Designing a minibinder for a ribosomal subunit interface protein

The target is the ribosomal subunit interface protein from unclassified Candidatus Peregrinibacteria, possibly a single domain of it.

Target sequence: MNINFHAKNITLNPEHEEYIRHKLEHLTRLSAHLQDDSVQCDVHIEKGHDKSHGSHVEMKVSISVPNNLLYAEVFDSLQVTEAIDLLVDKLKHQIEKYKTKQ

Starting binder sequence: DDDDDDDDDENERAFRRFVRRQFRRLNRYVDEFDDEEDLELFAKAVLAEIRQFAAERGISRRSAEEAERAFREVFKALKKLLKKKKKQ

Co-folded model of the target and the binder:
């Protein structure tokens, strides 16, 4: 699985990249289809600001698999680490569905 | 505008709350995961987030360094605890 990072209004440091890669690569254990180097995973991270809530992190992850797109999003996290943890839980459900429909 | 004079005190209070949240998360992480590598990657990423919060909110260097040091101390202690569990 090839992981691409797209950051806007935030500097994505190596520690965040390392953690996100680790969490997403762990998902590949759920399906061999995710382990292929041709599988593209796009991570979009954006920092926003809302007067009512202050700074927040928006994160979107898409995984392009044969005949499907696995997708999850979080719009209102305080931290990158929190956002990816929530997204991984959402993606686990989608991967299990993808496996049963193959 | 009228809130600008209190921003430094409010930012320092917000930082302390943010840091306390990270300590709680770190302790829960040990309960959820036994792998030292997972704990280390989590702790490094959270430490970077503490530094970023401090820089963005203009937190004093002293407060930021104290929080970072305290977080590293707890992380090291938890890592040692995980090593002891594996030996048993």
């Amino acid at each position: 699985m090839n992981i691409n990072f797209h950051a806007k209004n935030i500097t994505l440091n190596p520690e965040h990249e390392e953690y996100i890669r680790h969490k997403l690569e762990h998902l590949t254990r759920l399906s061999a289809h995710l382990q292929d180097d041709s599988v593209q995973c796009d991570v979009h991270i954006e920092k926003g600001h809302d007067k009512s809530h202050g700074s927040h992190v928006e994160m979107k992850v898409s995984i392009s698999v044969p005949n499907n797109l696995l997708y999850a999003e979080v719009f209102d996290s305080l931290q990158v680490t929190e956002a990816i943890d929530l997204l991984v839980d959402k993606l686990k459900h989608q991967i299990e569905k993808y496996k049963t429909k193959q | 505008d009228d809130d600008d004079d209190d921003d430094d005190d409010e930012n320092e209070r917000a930082f302390r709350r943010f840091v306390r949240r990270q300590f709680r998360r770190l302790n829960r992480y040990v309960d959820e995961f036994d792998d030292e590598e997972d704990l280390e990657l989590f702790a490094k990423a959270v430490l970077a987030e503490i530094r970023q919060f401090a820089a963005e909110r203009g937190i004093s260097r002293r407060s930021a360094e104290e929080a970072e040091r305290a977080f590293r101390e707890v992380f090291k202690a938890l890592k040692k605890l995980l090593k002891k569990k594996k030996k048993q």

Every structure and effect described here comes from computational prediction, and none has been measured.

As for K44R/E49D, the binder ends up with better predicted binding. Both positions lie in its second helix. R44 rests against target E15, as the lysine did. D49 keeps the glutamate's hydrogen bonds to target H16, Q79 and T81 and to the backbone of V80 and T81, and adds a backbone hydrogen bond to H16. Binder A45 also bonds to H16, and A48 settles against target N13 and H16. The shorter acid may draw the helix closer, though its effect is not isolated. This variant becomes the running best.

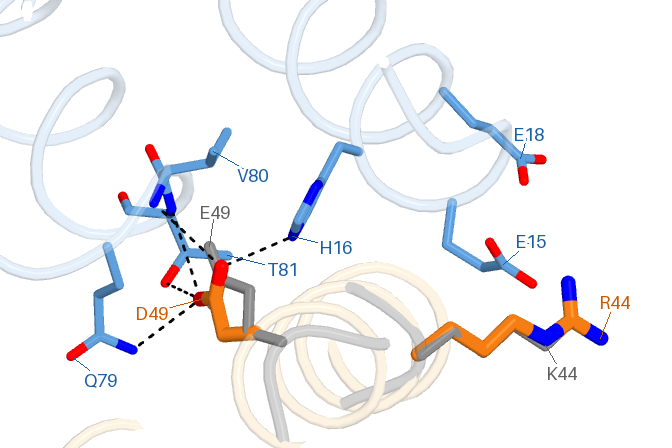
E49D and K44R near target E15, H16, E18, Q79, V80 and T81, with old side chains in gray, new ones in orange and target residues in blue. Each close-up shows one of several predicted models, with close polar atoms joined by dashes; only those that persist from model to model count as bonds in the text.

Here F18Y/D49N sharply lowers predicted binding. F18, in the binder's first helix, had leaned on target Q79, but the variant has no reliable modelled arrangement from which to read contacts. Asparagine removes the charge at 49 and replaces a hydrogen bond acceptor with a donor, which may suit the target's backbone poorly. The tyrosine could also contribute.

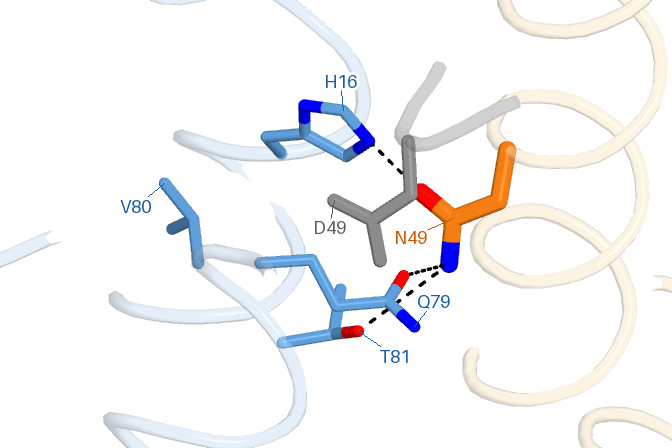
D49N beside target H16, Q79, V80 and T81.

When it comes to D38G/V46K, predicted binding gets much worse. Glycine gives up the hydrogen bond from binder position 38 to target H22. K46 still lies against target T81 and now bonds to it, but binder R25 loses its bond to T81 and D49 its bond to Q79. The long lysine may disturb these neighbors, while glycine may loosen the second helix.

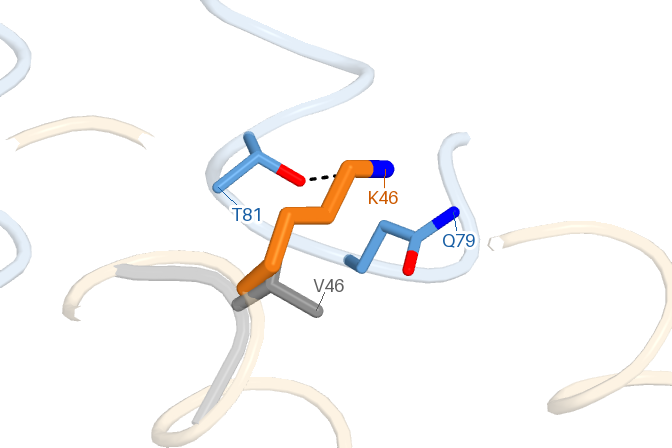
V46K beside target Q79 and T81.

Once L41F/E56Q is introduced, the binder is predicted to become weaker. F41 covers target E18 and H22 as leucine did, so the ring finds no new partner. Farther along the second helix, Q56 trades a salt bridge with target K47 for a hydrogen bond to S55. Either the extra bulk or the lost charge pairing could be responsible.

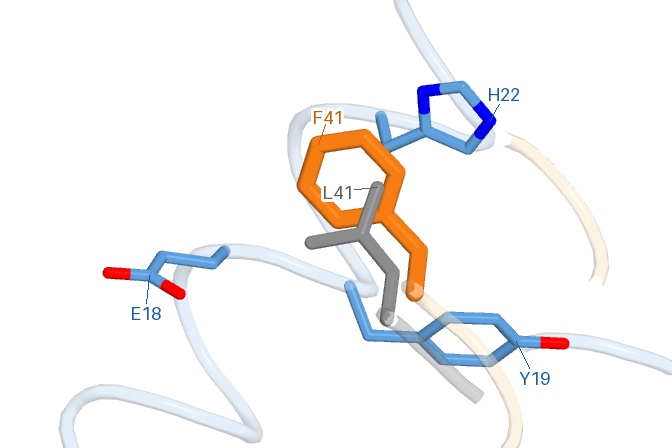
L41F beside target E18, Y19 and H22.

After A45S/E56I, the binder is expected to bind far more loosely. S45 stays against target Y19 and adds a hydrogen bond to the backbone of E15, while I56 touches target S55 but cannot pair with K47. Binder D38, R44 and A48 lose contacts with target H22, E15 and N13, respectively. These scattered losses suggest a shifted helix, for which the new bond does not compensate.

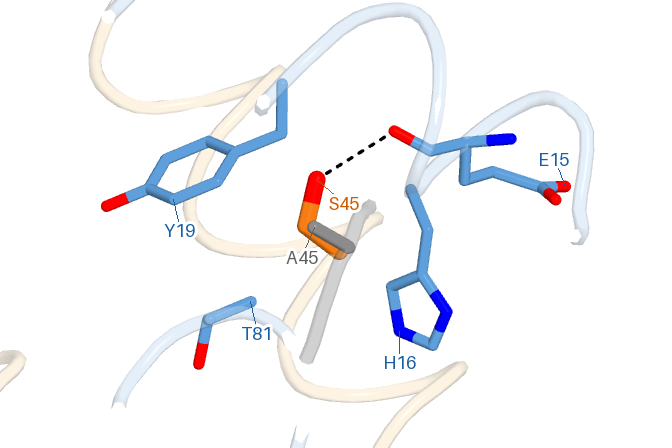
A45S among target E15, H16, Y19 and T81.

As for F33Y/L41I/Q52T, the modelled binder ends up binding better. I41 retains contact with target E18 and H22 and also reaches Y19, so its branched shape may fit this helical surface more fully. Y33, in a binder loop, only grazes target K23, and T52 is peripheral, like the glutamine before it. Binder R57 gains a hydrogen bond to the backbone of target H53. No mutation can take sole credit, and all three are carried into the new running best.

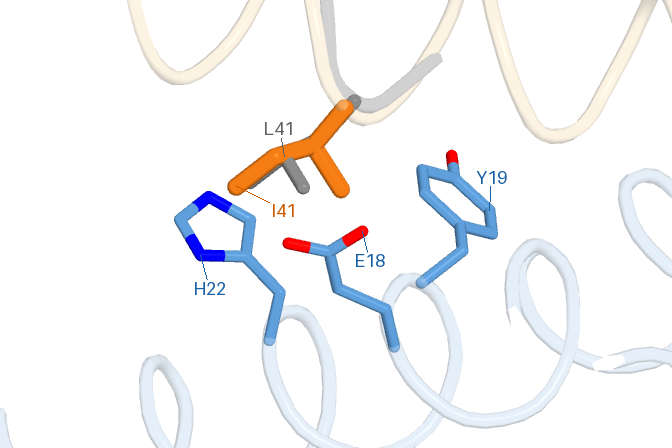
L41I beside target E18, Y19 and H22.

Here R44E/E56D keeps predicted binding about steady. In the running best, R44 forms a salt bridge with target E18. Glutamate loses it but still lies against target E15, while D56 preserves the bridge to target K47. The charge at 44 therefore seems dispensable, and the shorter acid adequate at 56. The running best is unchanged.

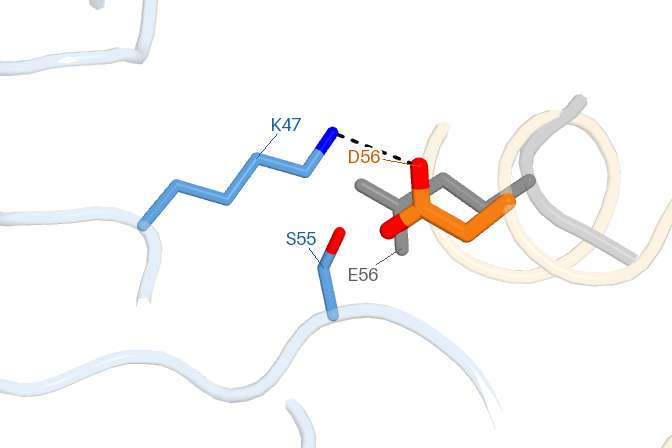
E56D near target K47 and S55.

With F18Y/Q22K/R25E, all in the first helix, predicted binding gets much worse. Y18 still rests on target Q79, but K22 bonds to target T81 in place of Q79. R25 had a hydrogen bond to T81 and a salt bridge with target D85, whereas E25 brings a negative charge close to that aspartate. Repulsion is a plausible cause, along with binder D49 losing its bonds to Q79 and the V80 backbone.

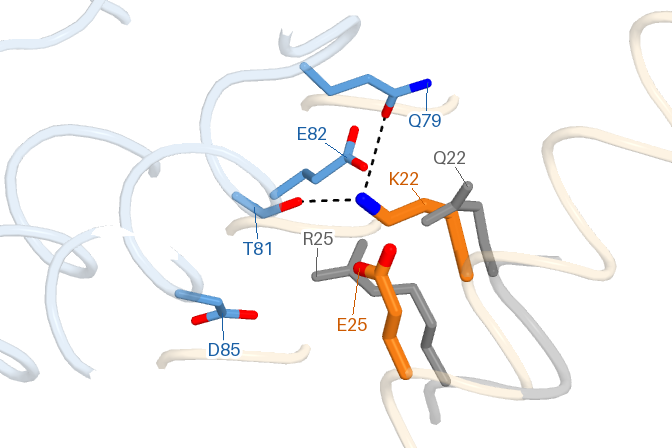
R25E and Q22K near target Q79, T81, E82 and D85.

Once R25H/A48F/E56W is introduced, the binder becomes far weaker in the prediction. H25 scarcely reaches target D85 and loses the bond to T81. F48 contacts target N13 and H16, as alanine did, and W56 spreads over target I10, K47, S55, H56 and V57 at the price of the salt bridge. Binder Q22 and D49 both release target Q79. The added aromatic surface apparently cannot replace these polar contacts.

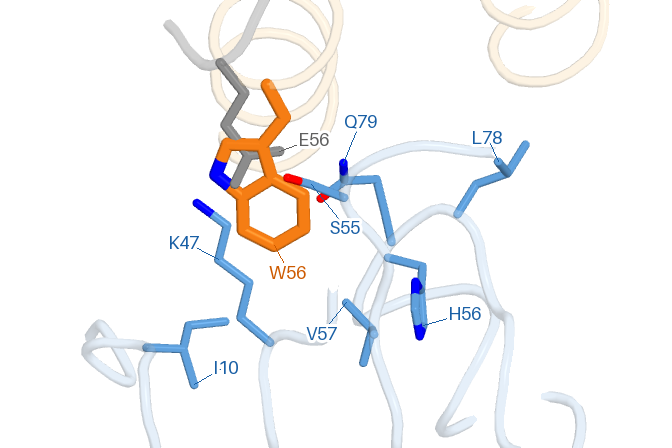
E56W among target I10, K47, S55, H56 and V57.

After I41T/R44S, the binder is expected to bind much more loosely. T41 still touches target E18, Y19 and H22, but with a hydroxyl where isoleucine offered hydrocarbon. S44 loses the bridge to E18 and hardly reaches target E15, and binder Q22 and D49 again release target Q79. Since losing that bridge was tolerated earlier, poorer packing at one or both positions is the likelier explanation.

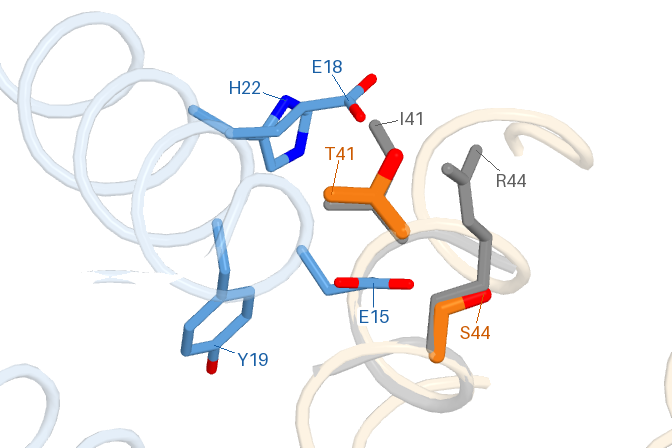
I41T and R44S beside target E15, E18, Y19 and H22.

As for R21T/Q22R, the binder ends up with far worse predicted binding. T21 loses the salt bridge with target E82, and R22 leaves target Q79 to pair with D85. Binder R25 loses its bond to target T81 and sits near the like charge of K23, while D49 parts from Q79. Moving the arginine by one position seems to disrupt the surrounding network.

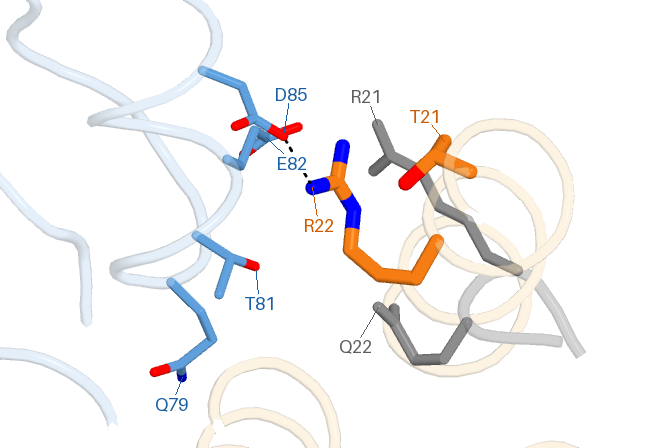
Q22R and R21T near target Q79, T81, E82 and D85.

Here Q22D/A45L greatly lowers predicted binding, and no dependable bound structure emerges. Q22 had bonded to target Q79, and A45 had sat against target H16 and Y19. Leucine may be too large for that close approach, and aspartate brings negative charge toward acidic target E82 and D85. Both explanations are conjectures.

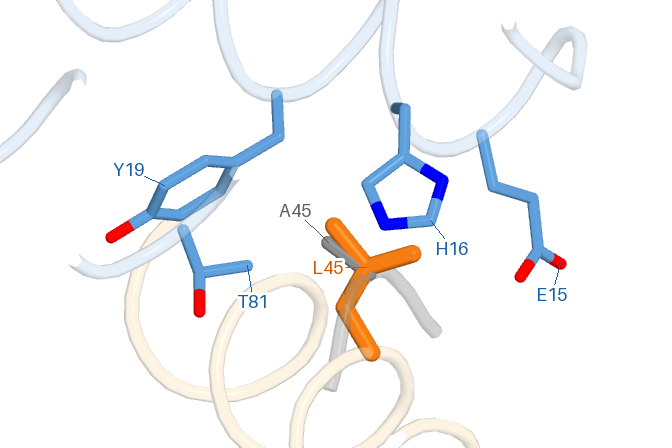
A45L among target E15, H16, Y19 and T81.

When it comes to R44K/V46T, predicted binding stays about where it was. K44 keeps contact with target E15 without bridging to E18, again suggesting that the bridge is optional. T46 is similar in shape to valine and, like it in the running best, only brushes target T81. Neither mutation is kept.

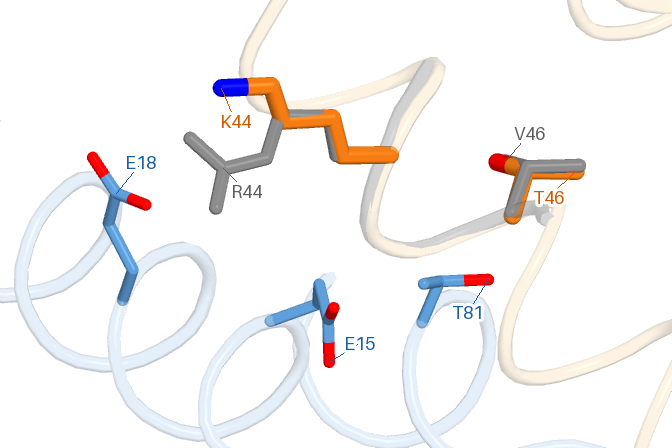
R44K and V46T near target E15, E18 and T81.

Once F18H/R21H is introduced, the binder is predicted to become weaker. H18 makes only faint contact with target Q79, and H21 reduces the salt bridge with target E82 to a hydrogen bond. Binder Q22 and D49 lose their bonds to Q79, and D49 also loses the V80 backbone. Phenylalanine may help hold Q79 in place, although the change at 21 could matter as much.

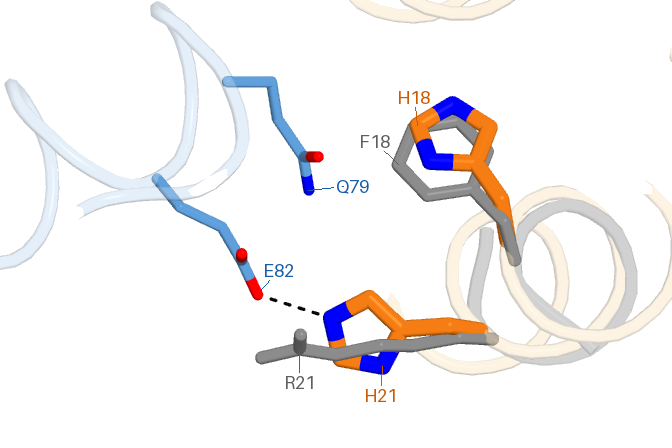
R21H and F18H beside target Q79 and E82.

After Y29K/T52V, the binder is expected to bind more tightly. Y29, in the first helix, had only skimmed target Y19. Lysine forms a salt bridge with target D85, although it also lies near the positive K23. V52 remains marginal to target N13 and K47, while binder V46 now packs against T81. The new charge pair is a plausible source of the gain, but valine may contribute. This variant becomes the running best.

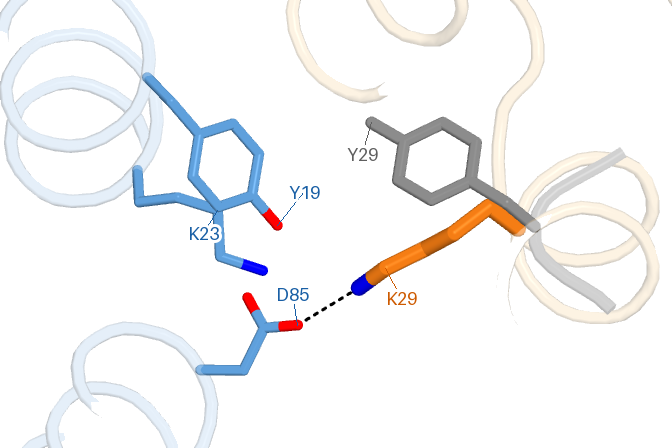
Y29K near target Y19, K23 and D85.

As for D1N/F42P/E56D, the binder ends up with worse predicted binding. Position 1 has no lasting target contact, and D56 keeps the bridge to target K47 while adding a bond to S55. P42 still meets target Y19, but it lacks the aromatic ring and tends to distort helices. Binder D38, V46 and D49 lose contacts with target H22, T81 and H16, respectively, making position 42 the main suspect.

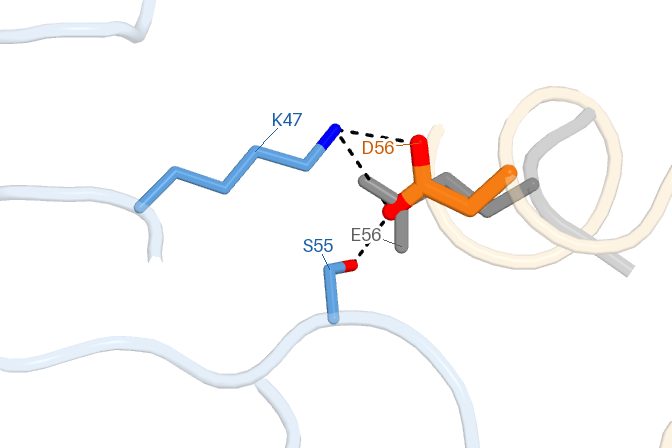
E56D near target K47 and S55.

Here E10R/S60E leaves predicted binding essentially steady. Position 10 is in the binder's first helix and position 60 in a loop, and neither holds a contact with the target before or after. Changes of charge so far from the interface appear to matter little, and the running best stands.

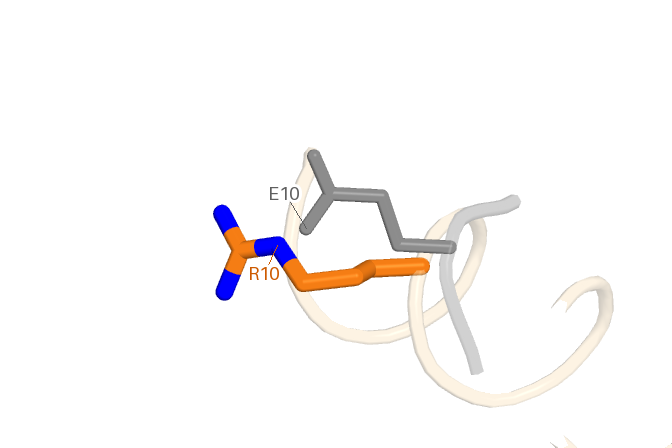
E10R, with no target residue close enough to be drawn.

With E68I/L82V, predicted binding stays roughly where it was. Both positions are in the binder's third helix, and neither the old nor the new residues engage the target. A salt bridge between binder R51 and target E15 disappears, so it is probably not essential. The mutations are not carried forward.

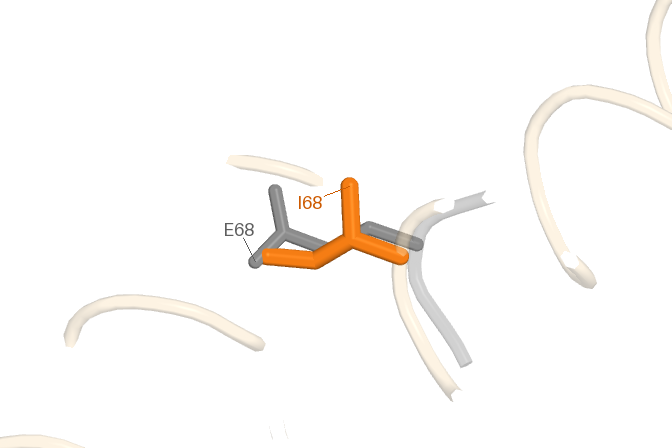
E68I, with no target residue close enough to be drawn.

Once F42V/E56D is introduced, the binder is predicted to become far weaker. V42 still touches target Y19 and D56 still pairs with target K47, but binder V46 leaves target T81 and R51 leaves E15. Because E56D appeared earlier in a neutral variant, the loss of phenylalanine's broad face against Y19 is the likelier cause. The contacts do not explain why this variant fares worse than the proline one.

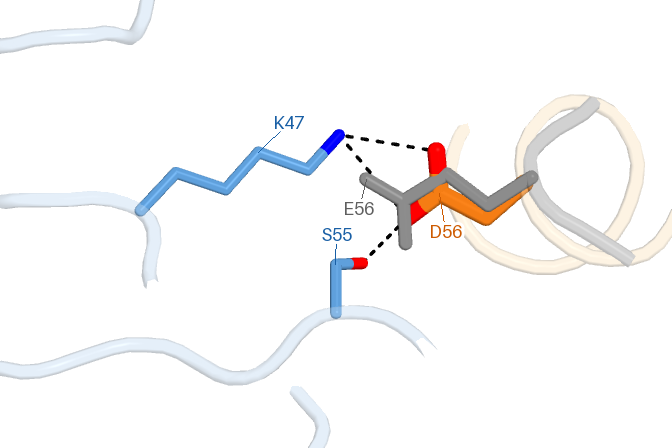
E56D beside target K47 and S55.

The best design overall carries Y29K/F33Y/L41I/K44R/E49D/Q52V. It is predicted to bind far better than the starting design, and its interface is modelled with confidence.

Final binder sequence: DDDDDDDDDENERAFRRFVRRQFRRLNRKVDEYDDEEDLEIFARAVLADIRVFAAERGISRRSAEEAERAFREVFKALKKLLKKKKKQ

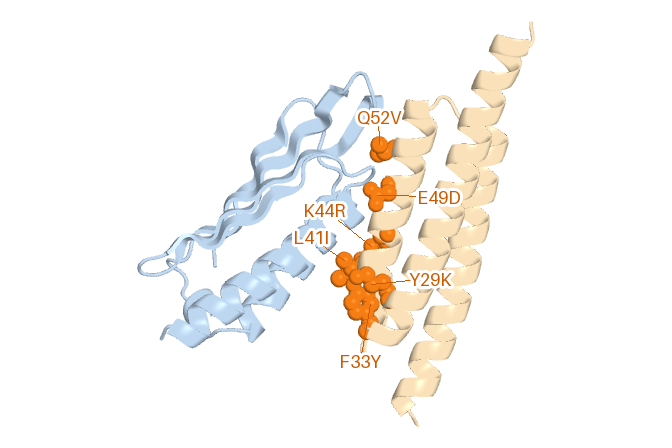
The whole final complex, with the target in pale blue, the binder in pale orange and side chains that differ from the start as orange spheres.

Against this target, the predictions favor a short acid at binder position 49, bonded to target H16, Q79 and T81 and to the backbone of V80 and T81. Its bond to Q79 is lost in many of the weaker variants. Around it they favor alanine at 45 and 48, a compact residue at 46, and hydrophobic I41 and F42 against target Y19, with D38 bonding to H22. In the first helix, they favor F18 and Q22 at target Q79, and positive R21, R25 and K29 facing target E82 and D85. An acid at 56, of either length, complements target K47.

Position 44 tolerates long side chains of either charge, and the distant positions tested seem to matter little. The predictions disfavor bulk at 45, 46 or 48, a polar residue at 41, a smaller one at 42, acids at 22 or 25, and loss of the charge at 49 or 56, though each of these was tested alongside other mutations. Above all, they favor keeping the network around target Q79 and T81 intact over adding new contacts at its expense.